# Designing a nanobody against a HicB-like antitoxin

The target was a HicB-like antitoxin from a toxin-antitoxin system, possibly a single domain of the full protein.

Target sequence: MDIISFPVLISKEGKWFVACCPMLDIATQGRTEEEVKENMADLIEEYMQDQNTEKPDWESILSTSVTMTSIPVNIRGVYRGTKTSPSITT

The site spanned strands, a helical surface and neighbouring loops. The binder was a 119-residue nanobody.

Starting sequence: QVKLQESGGGLVQPGGSLRLSCASSVPLFRFIAMGWYRQAPGKQRELVAGIRLADITNYADSVKGRFTISRDDAKNTVFLQMNSLTTEDTAVYYCNAAPAYPSSGNEYWGQGTQVTVSS

Numbering runs sequentially along each chain, not by an antibody scheme. All structures and binding effects were computed, and none was tested experimentally. Each step mutated the parent sequence, meaning the best design so far.

## CDR1 and its neighbouring loops

Step 1, F29->S + R30->H, was, in a word, worse for predicted binding, and by far. In CDR1, F29 had rested against target N39 and D42, while R30 formed salt bridges with D42 and E46. The variant could not be placed reliably, perhaps because serine lacks the bulk and histidine is mostly uncharged.

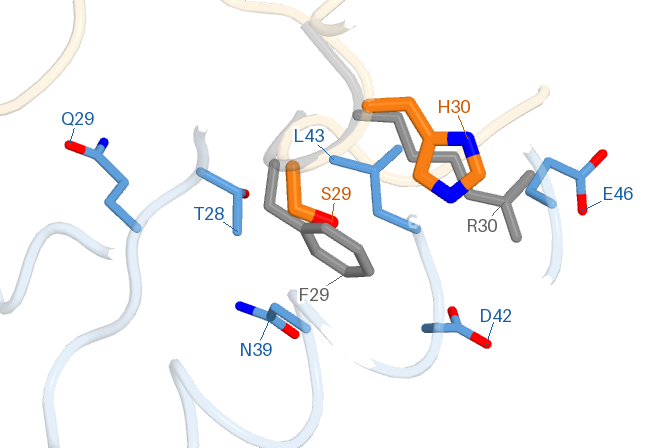
F29->S + R30->H near target N39, D42 and E46, with old side chains gray, new ones orange and target residues blue. Throughout, dashed lines are the polar contacts of just the one model drawn; only those that persist from model to model count as bonds in the text.

In step 2, D55->F + S104->Q, predicted binding strength seemed far lower than the parent's. CDR2's D55 had paired with target K15 and hydrogen-bonded to W16, which phenylalanine's side chain cannot do. CDR3's S104 had only grazed target T53. No dependable complex emerged to show the new contacts.

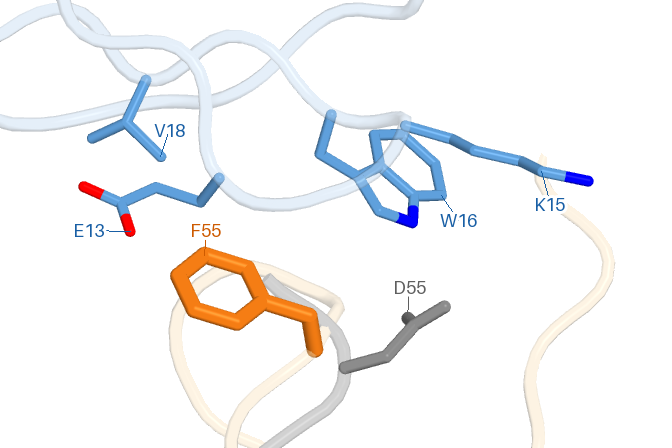
D55->F near target K15 and W16.

With I32->R + S104->N in step 3, interaction was predicted to be favoured. CDR1's I32 had hardly reached target A27, whereas the long, positive arginine formed a salt bridge with D25 and hydrogen-bonded to its backbone. N104 bonded to the backbone of target N52. Either could have helped, and both were carried forward.

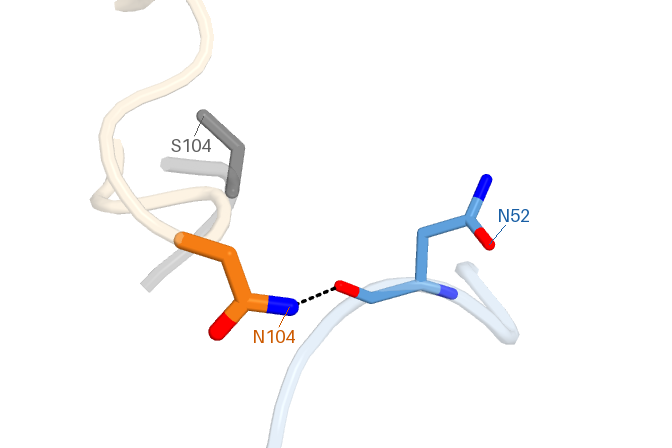
S104->N near target N52, with the old binder laid onto the new pose.

Step 4, F29->Y + P102->K, could be summed up as better for modelled binding. Tyrosine kept phenylalanine's contacts with target T28, N39 and L43, and its hydroxyl allowed a hydrogen bond to D42. In CDR3, P102 had leaned on target D25; lysine made little contact, but neighbouring S103 gained a bond to target D50. This became the parent sequence.

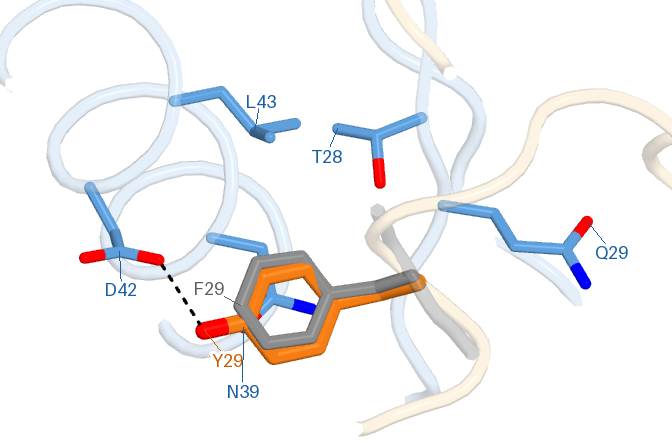
F29->Y near target N39, D42 and L43.

## CDR2 and the target strands

For L53->S + D55->E in step 5, expected binding strength fell below the parent's. CDR2's L53 had covered target V18, A27, T28 and Q29, but the small serine reached only V18. E55 still bonded to target W16, yet traded the K15 salt bridge for a backbone hydrogen bond. Keeping the charge had not preserved the pairing.

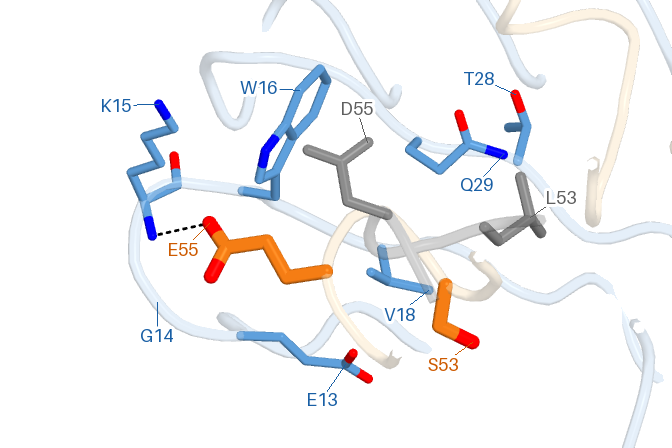
L53->S + D55->E near target K15, W16, V18 and Q29.

Under L53->I + A100->D in step 6, modelled interaction was strongly disfavoured, and the binder's placement was uncertain. CDR3's A100 had touched target L43 and bonded backbone to backbone with A27, so aspartate may have brought charge into a tight, nonpolar spot. Isoleucine's earlier branching may also have fitted the strands poorly.

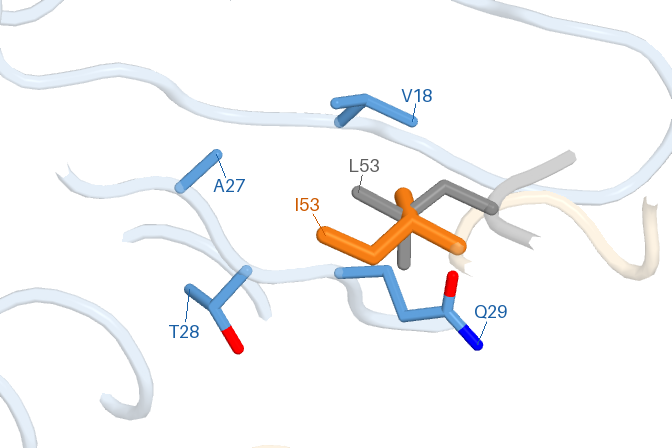
L53->I near target V18, A27, T28 and Q29.

## CDR3 and CDR1 along the helix

For step 7, Y101->N + S103->Q, the predicted verdict was worse. CDR3's Y101 had lain against target I26, L43, E46, Y47 and T53 and hydrogen-bonded to D50. The smaller asparagine kept only I26, and the binder shifted. Q103 bonded to target Y47 instead of D50, apparently too little to replace the ring.

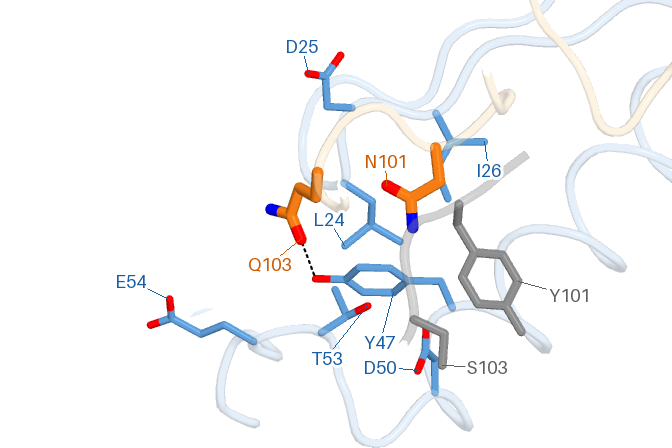
Y101->N + S103->Q near target I26, Y47 and D50.

With R30->K + A98->V in step 8, computed binding strength rose above the parent's. Lysine retained arginine's salt bridges to target D42 and E46, and binder Y101 gained a hydrogen bond to E46. CDR3 position 98 had no lasting target contact before or after, so the contacts explained the gain only partly. Both mutations joined the parent sequence.

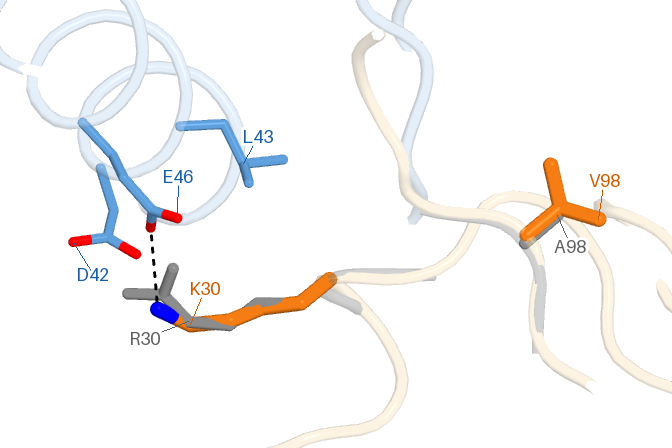
R30->K + A98->V, with target D42, L43 and E46.

Under Y29->T + D55->L in step 9, interaction was expected to be heavily disfavoured. Threonine kept the backbone bond to target T28 but lost the ring's contacts with N39, D42 and L43; binder K30 also lost its D42 salt bridge. Leucine still touched target W16 but could neither bond to it nor pair with K15.

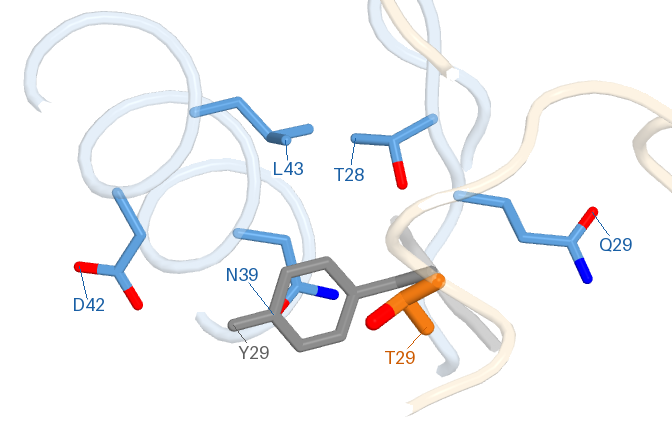
Y29->T near target T28, N39, D42 and L43.

## Side-chain shape across the strands and helix

Step 10, L53->F + Y101->F, came out worse in the prediction. F53 reached the same target residues as leucine. F101, lacking a hydroxyl, lost the hydrogen bonds to target E46 and D50, along with contact with L43 and T53. This suggested a role for the hydroxyl, though the mutations were not separated.

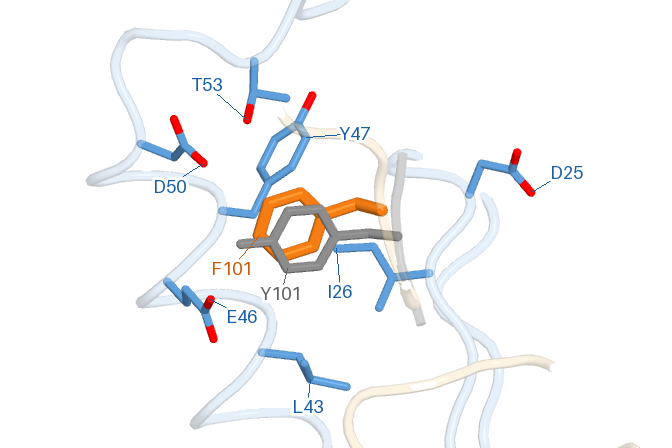
Y101->F near target E46, Y47 and D50.

For L53->T + Y101->W in step 11, modelled binding appeared much weaker than the parent's. Threonine lost target A27 and T28. Tryptophan kept most of tyrosine's packing but bonded to target T53 instead of E46 and D50. Binder R32's salt bridge and A100's backbone bond also vanished, perhaps because the larger ring disturbed the fit.

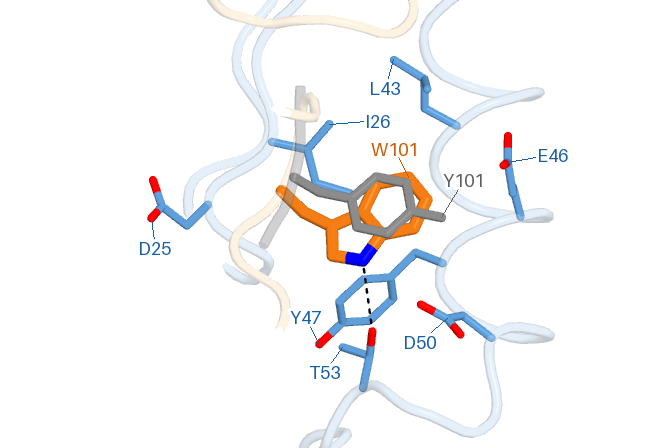
Y101->W near target E46, D50 and T53.

With R32->H + Y101->N in step 12, predicted interaction was sharply disfavoured. Histidine gave up arginine's bonds to target D25 and merely brushed A27. N101 retained only contact with target Y47 and a bond to the L43 backbone. Binder K102 took over the D25 salt bridge without rescuing the design.

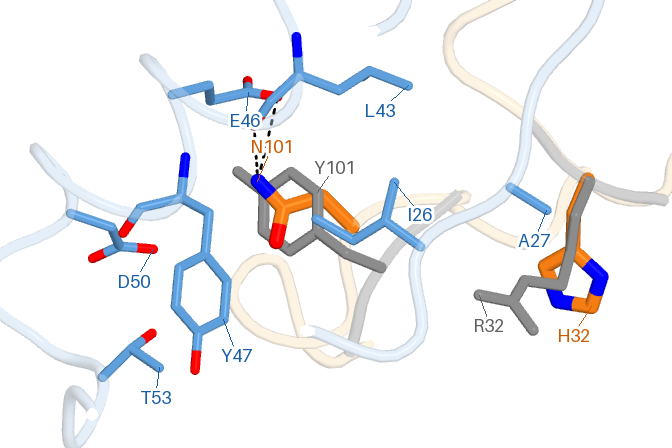
R32->H + Y101->N near target A27, L43 and Y47.

Step 13, K30->R + Y101->N, was, in short, predicted to be worse. Arginine kept the salt bridges to target D42 and E46 and added contact with L43. N101 touched only target I26 and the binder shifted, as in step 7, making the missing ring the likelier cause.

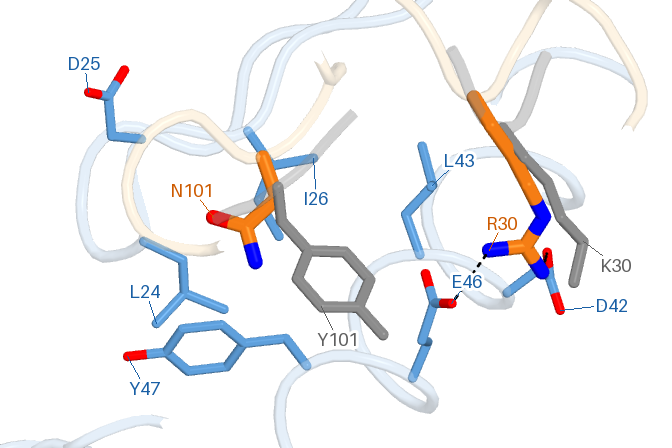
K30->R + Y101->N near target I26, D42 and E46.

For Y29->L + Y101->P in step 14, computed binding strength lay far below the parent's. Leucine preserved contact with target N39 and L43 but could not hydrogen-bond to D42. Proline reached only target I26 and Y47, losing the bonds to E46 and D50, and the binder moved. Nonpolar replacements seemed ill suited to this acidic surface.

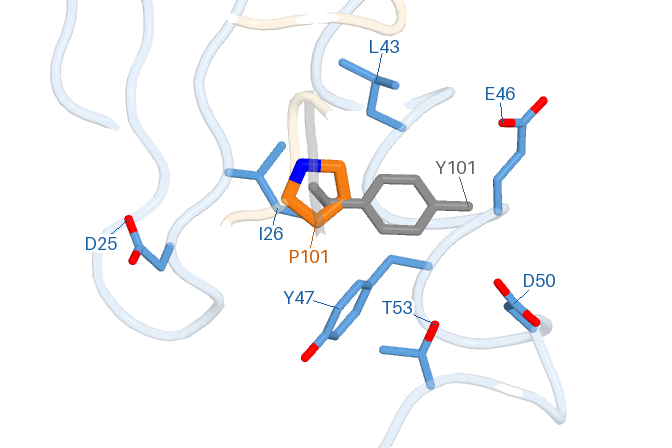
Y101->P near target I26, E46, Y47 and D50.

Under L53->P + N104->Q in step 15, modelled interaction was greatly disfavoured. Proline lost target A27 and T28, and adjacent binder A54 lost its backbone bond to Q29, possibly because proline constrained the loop. Q104 rested against target N52, which N104 by then only skimmed, but this did not compensate.

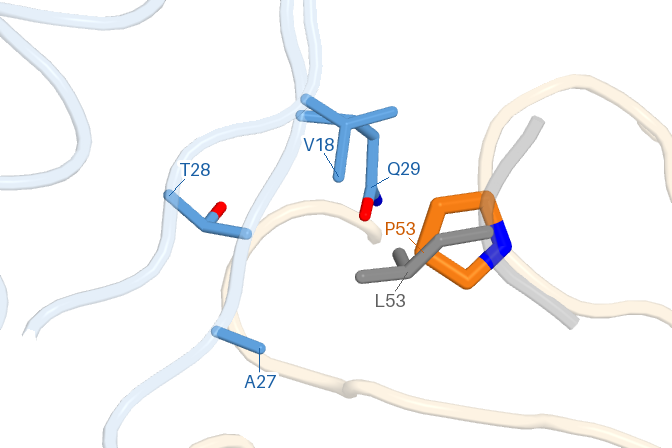
L53->P near target V18, A27, T28 and Q29.

The prediction for step 16, L53->T + A100->V, amounted to much worse. Threonine held only target V18. Valine still touched target L43 but lost alanine's backbone bond to A27, and binder R32 let go of D25. Valine may have crowded the strand, although step 11 had shown similar losses with the same threonine and no A100 mutation.

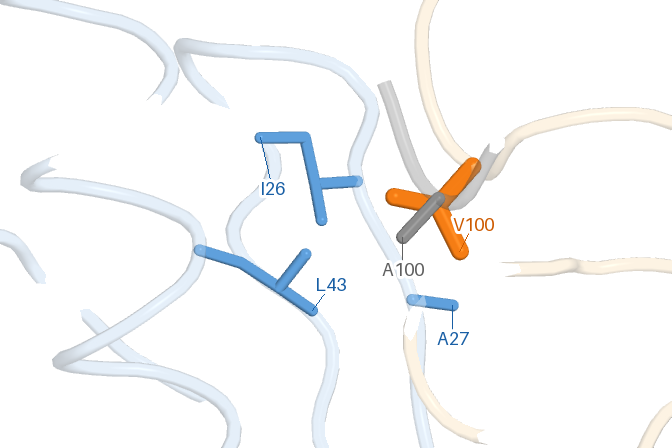
A100->V near target I26, A27 and L43.

With Y29->W + Y101->K in step 17, expected binding strength dropped far below the parent's. Tryptophan covered target N39, D42 and L43 but lacked tyrosine's hydrogen bond to D42. Lysine touched target I26, E46 and Y47, yet formed no salt bridge and lost the bonds to E46 and D50. Opposite charge alone was apparently insufficient.

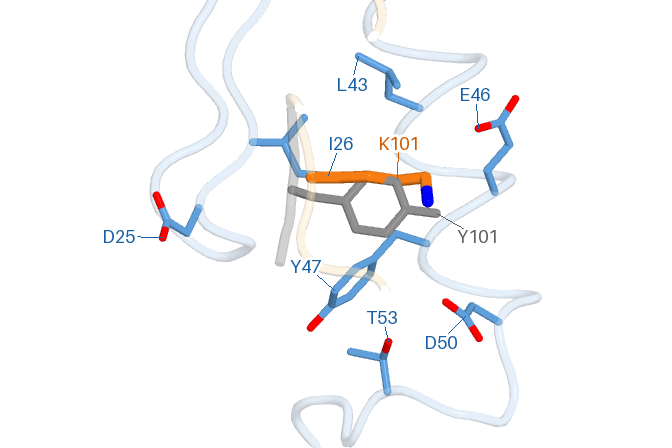
Y101->K near target E46, Y47 and D50.

Under Y101->N + S103->R in step 18, predicted interaction was disfavoured. N101 again kept only target I26, and the binder shifted. R103 exchanged serine's bond to target D50 for one to the M23 backbone and lay against L24 and Y47, which seemingly could not offset the lost ring.

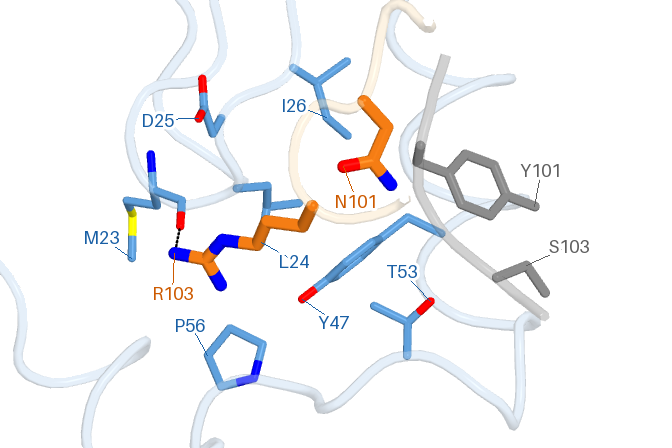
Y101->N + S103->R near target M23, L24, I26 and Y47.

## The whole interface

The best design came from step 8 and carried F29->Y + R30->K + I32->R + A98->V + P102->K + S104->N. It was predicted to bind far better than the starting nanobody, with a confidently modelled interface.

Final sequence: QVKLQESGGGLVQPGGSLRLSCASSVPLYKFRAMGWYRQAPGKQRELVAGIRLADITNYADSVKGRFTISRDDAKNTVFLQMNSLTTEDTAVYYCNAVPAYKSNGNEYWGQGTQVTVSS

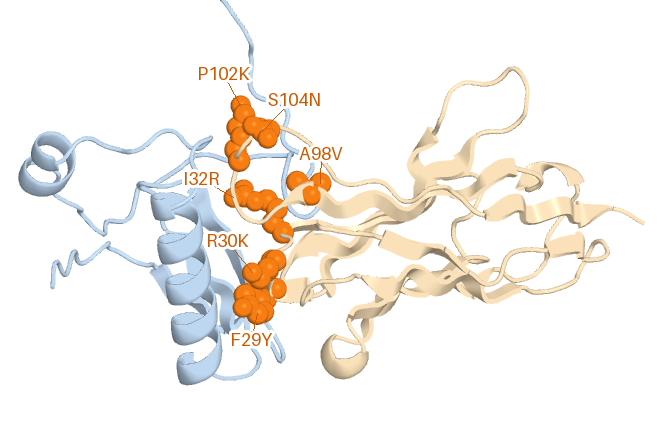
The final complex, with the target pale blue, the binder pale orange and side chains differing from the start as orange spheres.

Because mutations came in pairs, individual preferences remained inferences. The predictions favoured tyrosines at binder positions 29 and 101, combining ring packing with hydrogen bonds to target D42, E46 and D50. They favoured positive side chains at 30, facing target D42 and E46, and at 32, facing D25. Along the strands, they preferred leucine at binder position 53, aspartate at 55 beside target K15 and W16, and a small alanine at 100.

Designs fared worse in the models when they replaced either tyrosine, shortened or reshaped L53, enlarged A100, or gave up the salt bridges to target K15 or D25.